# Refining an antibody Fv against an AraC/XylS-type helix-turn-helix protein

The target is a protein from Chitinophagaceae that contains an AraC/XylS-type helix-turn-helix domain, and the sequence used may represent only one domain.

Target: MTNHNHYTLYVLQAVELVKQQIETDPFKHRMCKELLELITPVNRKILEKAFKELYGYRIKAYQVKQRLAFSKNYLQEGMPVKRVAAKCYYRSQSAYCTAFKKEFGLTPTEWIRIIIQRTPPMLN

Starting Fv: VH: QVQLVESGGVVVQPGGSLRLSCAASGFTFSDDYSHWVRQAPGKGLEWVSLINPDGGSAHYSDSVKGRFTISRDNSKNSLYLQMNSLRTEDTALYYCAKDDYEKGPPTGMAAWGQGTLVTVSS VL: QSVLTQPPSASGTPGQRVTISCSGSSANGVIKTANWYQHLPGTAPKLLIYSNDKRLSGVPDRFSGSKSGTSASLAISGLQSEDEADYYCAALARNFTWVFGGGTKLTVL

Backbone model:
Amino acid sequence: MTNHNHYTLYVLQAVELVKQQIETDPFKHRMCKELLELITPVNRKILEKAFKELYGYRIKAYQVKQRLAFSKNYLQEGMPVKRVAAKCYYRSQSAYCTAFKKEFGLTPTEWIRIIIQRTPPMLN
Amino acid sequence: QVQLVESGGVVVQPGGSLRLSCAASGFTFSDDYSHWVRQAPGKGLEWVSLINPDGGSAHYSDSVKGRFTISRDNSKNSLYLQMNSLRTEDTALYYCAKDDYEKGPPTGMAAWGQGTLVTVSS
Amino acid sequence: QSVLTQPPSASGTPGQRVTISCSGSSANGVIKTANWYQHLPGTAPKLLIYSNDKRLSGVPDRFSGSKSGTSASLAISGLQSEDEADYYCAALARNFTWVFGGGTKLTVL
């Protein structure tokens, strides 16, 4: 990240902590603003600017990206797609499936089908 | 030239209250994180508190949390420490220090005042 | 929680090199970025080194900092009598509180 020397120690630590919290548990805080208010003394406007510059995403977009990535684990465990959508804070299964396809290029159902084909069943 | 001048240190009884001030000049005070740090007689430096540039967020060491309140008035270029429920172990020389705002190098506490002495005794 | 451990004293003769260590302890034993301060009694503390190894402008290049794993070090080469002082490491903890080490009293013999 070529712009690290433009930010104070507090901004650099804040963006790292926000990123780590989202990566560790992207569902812990429903709203991005709840997360930001709990973790850091850094003004939200400055934090958003720094996060975008250093990591290439707005904080909310990164949260959504991580939620969709984590949702793959629920799909592999056999959780129904409707229930996974609710866990990811989508109003509908359709909204979740659209977002998942936008992120990964295929729907949750298509992705599950590929995983089944690549992971042979334990039973013969 | 950057200057930080602390004031308000006096002798006070345990259980009492005291407000310290720090007057800032020679830089844009409202852009910087500001700190209080103290040193008890015969002891090392102990960080006490910080406040962000707009005054919207503050952090405290565990030893003072709930008793001390840091604040700032950017229109007066001034930093404050309200100290309540004072104890003898709060006896120390109290320094004001500044950090850089968002665009500076990540120095942490870079400039310091000369300190103001608080004595808590009965 | 976070504690930074320094030796309580160090000594050397003029012209020698002295190293002062600073190590984190407990579950948060990793120092990410260490600062070093020089403190002469009766004066304000002076920042020497920030971000582990960066000298503040105006600090002589005989002062250097380094970090290895959970430890940080301040080295003073070409020791001079005016280097006799207390030296503190400091770091920002994850909860946005600063921690100082206990300090090292350097005596120049």
């Amino acid at each position: 990240m070529t712009n690290h020397n433009h930010y104070t120690l507090y901004v650099l630590q804040a963006v790292e902590l926000v990123k780590q919290q989202i990566e560790t548990d992207p569902f812990k805080h429903r709203m991005c603003k709840e997360l930001l208010e709990l973790i850091t003394p850094v003004n939200r406007k400055i934090l958003e600017k720094a996060f975008k510059e250093l990591y290439g995403y707005r904080i909310k977009a990164y949260q959504v990206k991580q939620r969709l990535a984590f949702s793959k684990n629920y799909l592999q465990e056999g959780m129904p797609v409707k229930r996974v959508a609710a866990k990811c804070y989508y109003r509908s299964q359709s909204a979740y499936c659209t977002a998942f396809k936008k992120e990964f290029g295929l729907t949750p159902t298509e992705w599950i089908r590929i995983i089944i084909q690549r992971t042979p069943p334990m039973l013969n | 030239q950057v200057q930080l001048v602390e004031s308000g240190g006096v002798v006070v009884q345990p259980g009492g209250s005291l407000r310290l001030s720090c007057a800032a000049s020679g830089f844009t005070f409202s852009d910087d994180y500001s700190h209080w740090v103290r040193q008890a007689p015969g002891k090392g430096l102990e960080w006490v508190s910080l406040i962000n540039p707009d005054g919207g967020s503050a952090h405290y060491s565990d030893s003072v949390k709930g008793r001390f309140t840091i604040s700032r008035d950017n229109s007066k270029n001034s930093l404050y420490l309200q100290m309540n429920s004072l104890r003898t172990e709060d006896t120390a020389l109290y320094y004001c220090a500044k950090d850089d705002y968002e665009k500076g190098p990540p120095t942490g506490m870079a400039a310091w005042g000369q300190g103001t002495l608080v004595t808590v005794s009965s | 929680q976070s504690v930074l451990t320094q030796p309580p004293s160090a000594s050397g003769t003029p012209g020698q090199r002295v190293t002062i260590s600073c190590s984190g302890s407990s579950a948060n034993g990793v120092i990410k970025t260490a600062n070093w301060y020089q403190h002469l009694p009766g004066t304000a503390p002076k920042l020497l080194i920030y971000s582990n190894d960066k000298r503040l402008s105006g600090v002589p290049d005989r002062f250097s900092g380094s970090k290895s794993g959970t430890s940080a070090s301040l080295a003073i080469s070409g020791l001079q009598s005016e280097d006799e002082a207390d030296y503190y490491c400091a770091a920002l903890a994850r909860n946005f509180t600063w921690v100082f080490g206990g300090g090292t009293k350097l005596t120049v013999l």

The site combines an N-terminal loop (His4 to Thr8), the following helix (Leu9 to Gln20), the stretch from Ile39 to Asn43, and helical residues Ile46, Lys49 and Glu53. Antibody residues carry a VH or VL label and are numbered sequentially along each chain; unlabelled residues belong to the target.

Every structure and binding change here is computed, not measured. Each trial modifies the current lead, initially the starting Fv, and is compared with it.

## Trial 1: VH L50F, VL R94M, VL F96H

VH Leu50 rests against Tyr10. VL Arg94 hydrogen-bonds to Gln20 and, through its backbone, to Gln13. VL Phe96 covers Tyr10, Gln13, Ala14, Leu17, Thr40 and Pro41.

Computed binding goes down sharply, and the variant is discarded. The model cannot place it reliably, so its contacts are unknown. A smaller, polar histidine may suit the largely nonpolar patch poorly, but any of the three substitutions could be responsible.

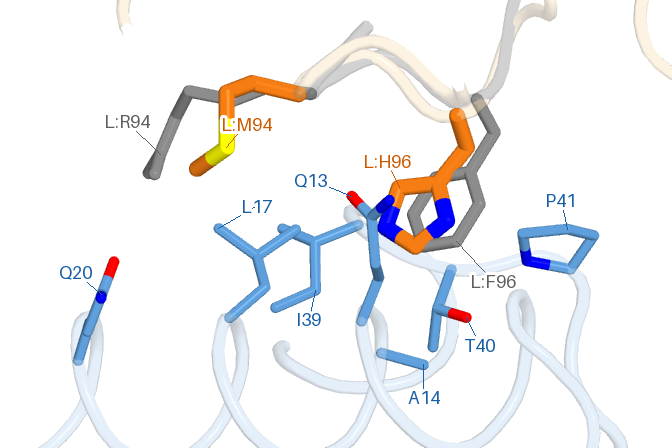
VL F96H and VL R94M near Gln13, Leu17, Gln20 and Pro41, with old side chains gray, new ones orange and target residues blue. Only one of the repeated predictions is pictured each time, with dashes for its possible hydrogen bonds; a bond that most other predictions lack is treated as absent in the text.

## Trial 2: VH P106L, VL L92I

Both original residues touch Leu9, and VL Leu92 also reaches Tyr10 and Gln13.

The pair is predicted to be severely damaging, with no dependable binding mode, so the lead stays. Losing proline may loosen CDR-H3, while isoleucine branches closer to the backbone than leucine and may fit differently.

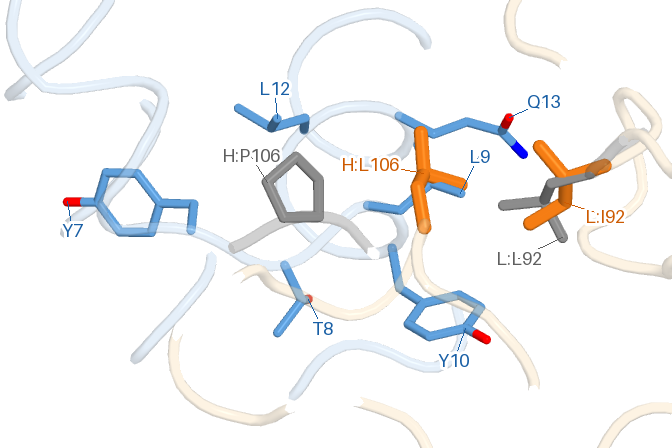
VH P106L and VL L92I, overlaid on the lead's pose beside Leu9, Tyr10 and Gln13.

## Trial 3: VH Y33W, VH K103H, VL T33V

VH Tyr33 lies against Tyr10 and Pro41, VH Lys103 forms a backbone-to-backbone hydrogen bond with His6, and VL Thr33 contacts Leu9.

This variant ranks lower and is dropped. Its placement is uncertain, leaving the cause open, although tryptophan could be too bulky beside Tyr10.

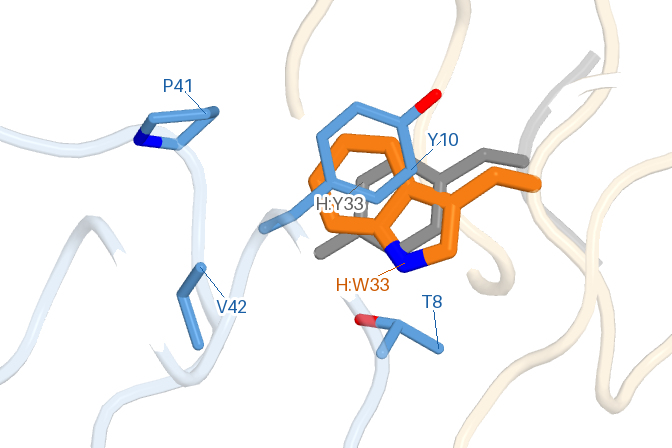
VH Y33W with Thr8, Tyr10, Pro41 and Val42.

## Trial 4: VH K103Y, VH P106M

These substitutions replace VH Lys103, whose backbone pairs with His6, and VH Pro106, which sits on Leu9.

Predicted affinity decreases, and neither is kept. VH Met106 spreads over Tyr7, Thr8, Leu9 and Leu12, but VH Tyr103 only grazes the N-terminal loop and lacks the bond to His6. Extra packing may not compensate for lost backbone pairing and proline rigidity.

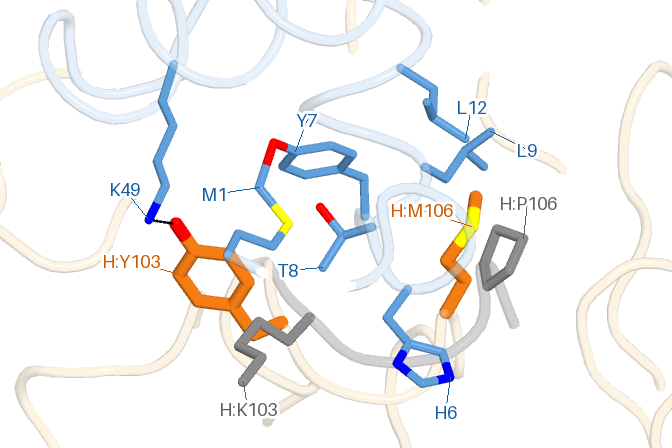
VH P106M and VH K103Y near His6, Tyr7, Thr8, Leu9 and Leu12.

## Trial 5: VH S57D, VL A93T

VH Ser57 touches Pro41, while the backbone of VL Ala93 hydrogen-bonds to Gln13.

The variant scores above the starting Fv and becomes the current lead. Both new residues keep their predecessors' contacts, and the differences appear elsewhere. VH Tyr101 gains hydrogen bonds to Thr8 and the Asn43 backbone, and VH Gly104 pairs with the His6 backbone. Meanwhile, VH Asn52 and VH His59 let go of Pro41, and VL Arg94 loses its bond to Gln13. Better seating of CDR-H3 may explain the gain, though how either substitution would cause it is unclear.

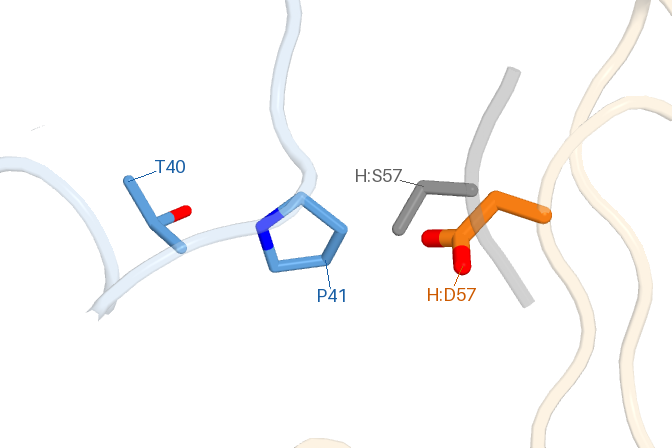
VH S57D beside Thr40 and Pro41.

## Trial 6: VH K103Y, VH G104Y, VL K32Y

In the current lead, VH Lys103 lies near the similarly charged Lys49, VH Gly104 pairs with the His6 backbone, and VL Lys32 forms a salt bridge with Glu16.

The triple tyrosine variant ranks far lower and is rejected. No convincing complex emerges. Any relief of charge repulsion is perhaps outweighed by losing the salt bridge or crowding the glycine position.

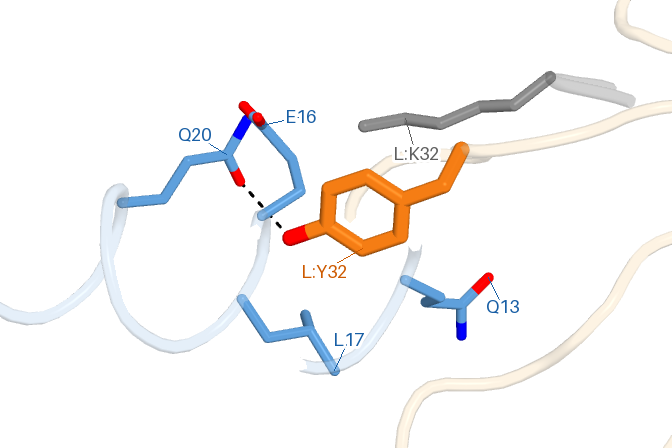
VL K32Y with Gln13, Glu16, Leu17 and Gln20.

## Trial 7: VH Y33F, VH D99Y

VH Tyr33 and VH Asp99 both press against Tyr10, and the aspartate also hydrogen-bonds to it.

Predicted affinity decreases steeply, leaving the lead unchanged. The modelled arrangement is unreliable, but swapping a compact hydrogen-bond acceptor for a large ring plausibly disrupts the space that holds Tyr10.

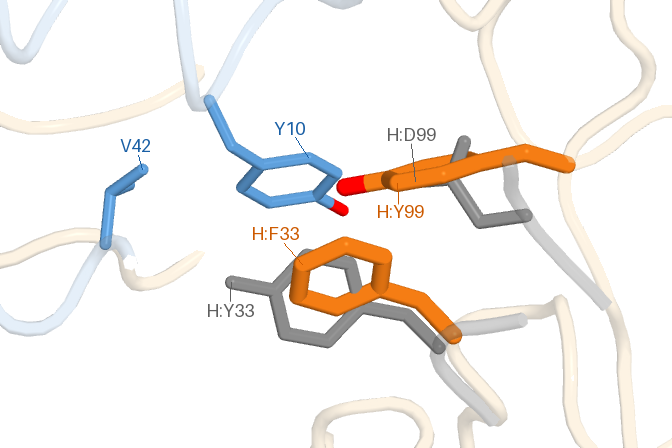
VH Y33F and VH D99Y, superimposed on the lead's pose near Tyr10 and Val42.

## Trial 8: VH D100L, VH E102Y

VH Asp100 only brushes Thr8 and Tyr10. VH Glu102 pairs with the Thr8 backbone and leans on Ile46.

This combination scores far below the lead, has no well-defined pose and is set aside. Removing two negative charges near Lys49 may be costly, or the new side chains may reshape CDR-H3.

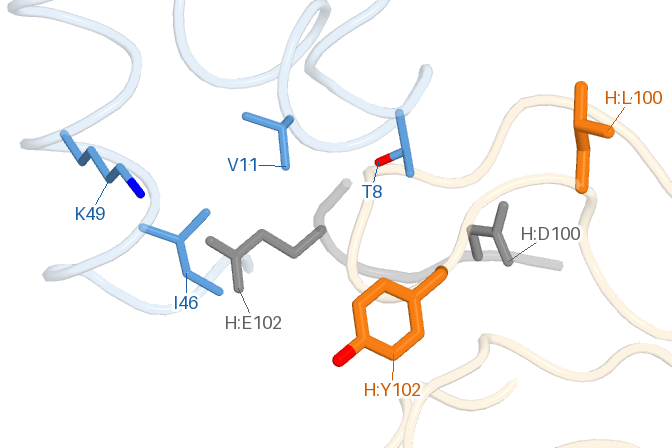
VH E102Y and VH D100L, placed on the lead's pose near Thr8, Ile46 and Lys49.

## Trial 9: VH D57G, VH K103R, VL F96W

VH Asp57 contacts Pro41, VH Lys103 remains close to Lys49, and VL Phe96 spans the patch from Tyr10 and Leu17 to Thr40 and Pro41.

Computed binding goes up, and all three substitutions enter the lead. VH Arg103 packs against Tyr7, hydrogen-bonds to it and to the Asn5 backbone, and forms a salt bridge with Glu53. VH Gly57 makes no lasting contact, while VL Trp96 covers the old patch apart from Thr40. Arginine's reach and broad guanidinium group offer the likeliest explanation, although its contribution is not isolated.

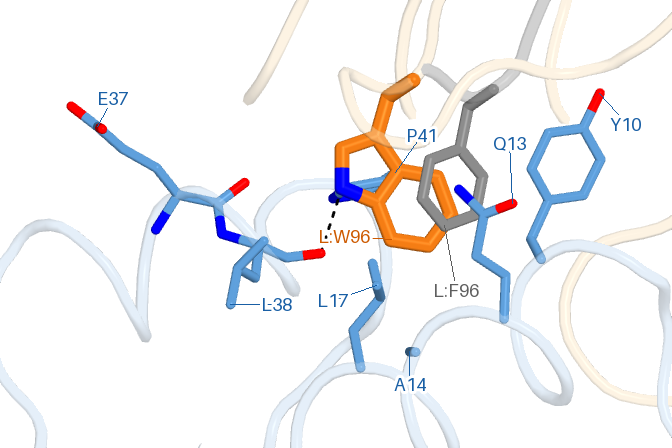
VL F96W among Tyr10, Gln13, Ala14, Leu17 and Pro41.

## Trial 10: VH P106D, VL T93A, VL W96F

VH Pro106 now rests on Thr8 and Leu9, VL Thr93 bonds to Gln13 through its backbone, and VL Trp96 occupies the patch around Ala14 and Leu17.

The set is predicted to be damaging and is not retained. VL Ala93 keeps the Gln13 bond, and VL Phe96 adds Ile39 and Thr40. However, VH Asp106 has no stable partner, and CDR-H3 loses hydrogen bonds to Tyr7, Thr8 and Asn43. Despite some gains elsewhere, including a bond from VH Asp54 to Asn43, replacing proline may again unsettle this loop.

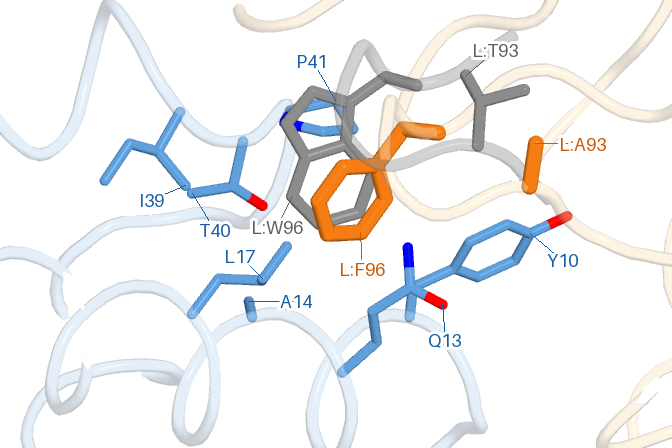
VL W96F and VL T93A near Tyr10, Gln13, Leu17, Ile39 and Thr40.

## Trial 11: VH L50I, VH Y101W, VL T93Y

VH Leu50 has only marginal contact with Tyr10 at this stage. VH Tyr101 bonds to Thr8 and the Asn43 backbone and touches Ile46, while VL Thr93 bonds to Gln13.

The variant ranks much lower, so the lead stands. Without a trustworthy pose the cause is uncertain, but tryptophan lacks the hydroxyl that lets tyrosine reach the Asn43 backbone.

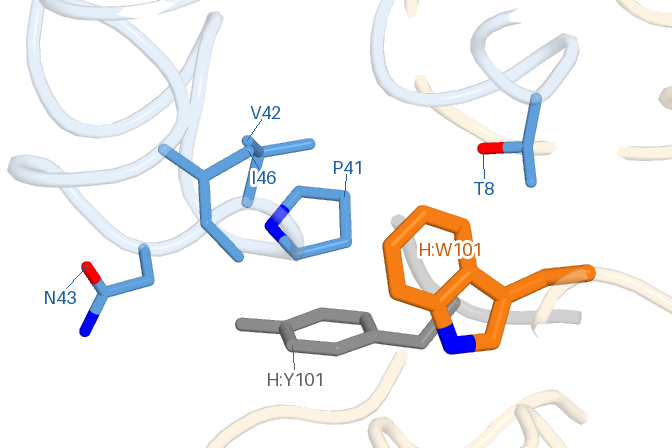
VH Y101W, overlaid on the lead's pose with Thr8, Asn43 and Ile46.

## Trial 12: VH Y33M, VH L50P, VL W96F

VH Tyr33 packs against Tyr10, which VH Leu50 scarcely reaches. VL Trp96 contacts Tyr10, Gln13, Ala14, Leu17 and Pro41.

Together these substitutions are predicted to be advantageous, giving a new lead. VH Met33 maintains the Tyr10 contact, VH Pro50 has no consistent target partner, VL Phe96 regains Thr40, and VH Asp54 bonds to Asn43. Flexible methionine may accommodate Tyr10 better than a ring, but the contacts do not single out a cause. VL W96F also appears in the lower-ranked trial 10, so the accompanying substitutions matter.

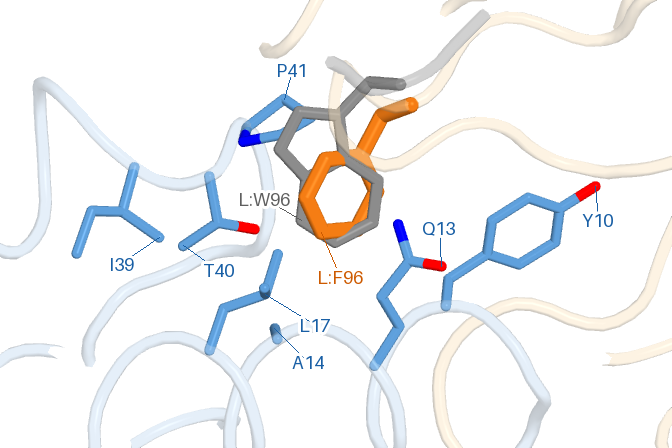
VL W96F beside Tyr10, Ala14, Leu17, Thr40 and Pro41.

## Trial 13: VH R103I, VH G104L, VL L92P

VH Arg103 engages His6, Tyr7 and Glu53, though it sits near Lys49. VH Gly104 pairs with the His6 backbone, and VL Leu92 touches Leu9, Tyr10 and Gln13.

Computed binding falls heavily, the model finds no settled pose, and the variant is discarded. Isoleucine cannot supply arginine's polar contacts, and the other substitutions may distort both CDR3 loops.

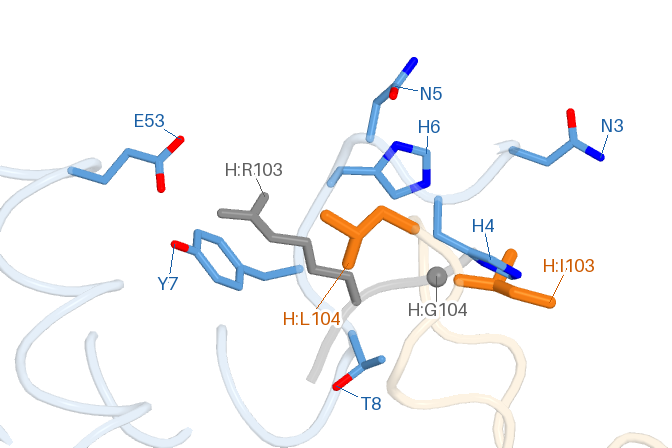
VH R103I and VH G104L, superimposed on the lead's pose near His6, Tyr7 and Glu53.

## Trial 14: VH G57R, VL L92Y, VL F96L

VH Gly57 skims Pro41, VL Leu92 lies along Leu9, Tyr10 and Gln13, and VL Phe96 bridges that helix to Thr40 and Pro41.

The result scores below the current lead, which is kept. VH Arg57 reaches Glu37, Pro41 and the Thr40 backbone, and VL Tyr92 preserves the packing while adding a backbone bond to Gln13. However, VL Leu96 loses Tyr10 and Pro41, and the bonds from VH Asp54 to Asn43 and VL Thr93 to Gln13 disappear. Leucine may be too small to span the patch, a loss the added contacts apparently do not offset.

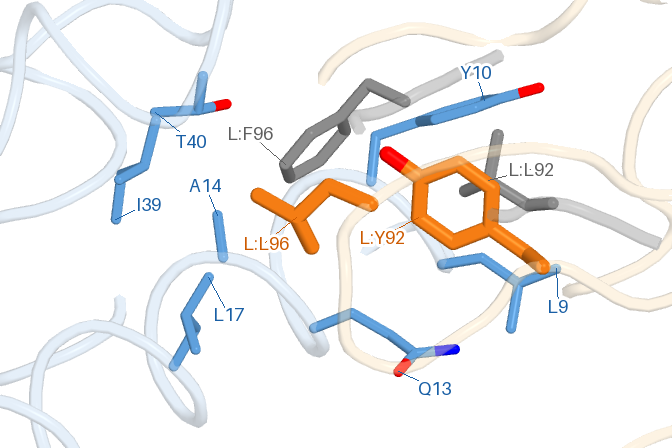
VL F96L and VL L92Y with Leu9, Tyr10, Gln13, Leu17 and Thr40.

## The resulting design

The best design is the lead from trial 12, carrying VH Y33M, VH L50P, VH S57G, VH K103R and VL A93T. Its predicted affinity is far above that of the starting Fv, and its interface is modelled with confidence.

Final Fv: VH: QVQLVESGGVVVQPGGSLRLSCAASGFTFSDDMSHWVRQAPGKGLEWVSPINPDGGGAHYSDSVKGRFTISRDNSKNSLYLQMNSLRTEDTALYYCAKDDYERGPPTGMAAWGQGTLVTVSS VL: QSVLTQPPSASGTPGQRVTISCSGSSANGVIKTANWYQHLPGTAPKLLIYSNDKRLSGVPDRFSGSKSGTSASLAISGLQSEDEADYYCAALTRNFTWVFGGGTKLTVL

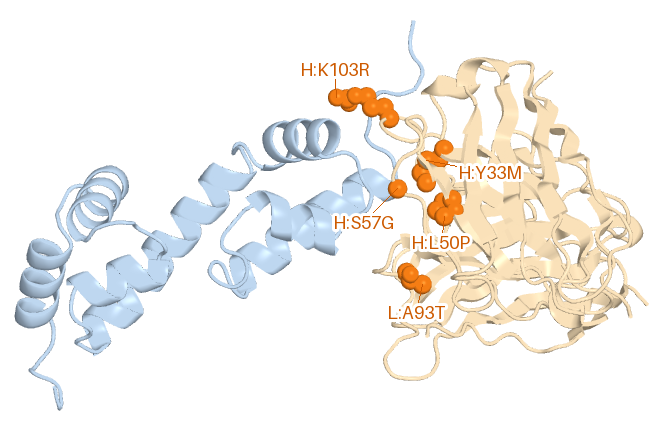
The final complex, with the target pale blue, the Fv pale orange and side chains that differ from the start as orange spheres.

## What this target wants from a binder

The predictions favor enclosing Tyr10 with both chains: hydrogen bonds from VH His35, VH Asp99 and VL Trp98, and nonpolar packing from VH Met33 and VL Leu92. VL position 96 suits phenylalanine or tryptophan, rings broad enough to connect Tyr10 and Leu17 with Pro41.

They also favor a CDR-H3 that follows the N-terminal loop, with backbone bonds from VH Tyr101, VH Glu102 and VH Gly104, and with VH Pro106 against Leu9. Complementary charges line the edges: VH Arg103 with Glu53, VH Glu102 with Lys49, and VL Lys32 with Glu16.

Variants that replace VH Pro106, enlarge VH Gly104, trade these charges for uncharged bulk, or put histidine or leucine at VL position 96 all rank lower. Because every trial combines substitutions, these are trends rather than individual effects. They suggest preserving loop shape and polar pairing before adding bulk.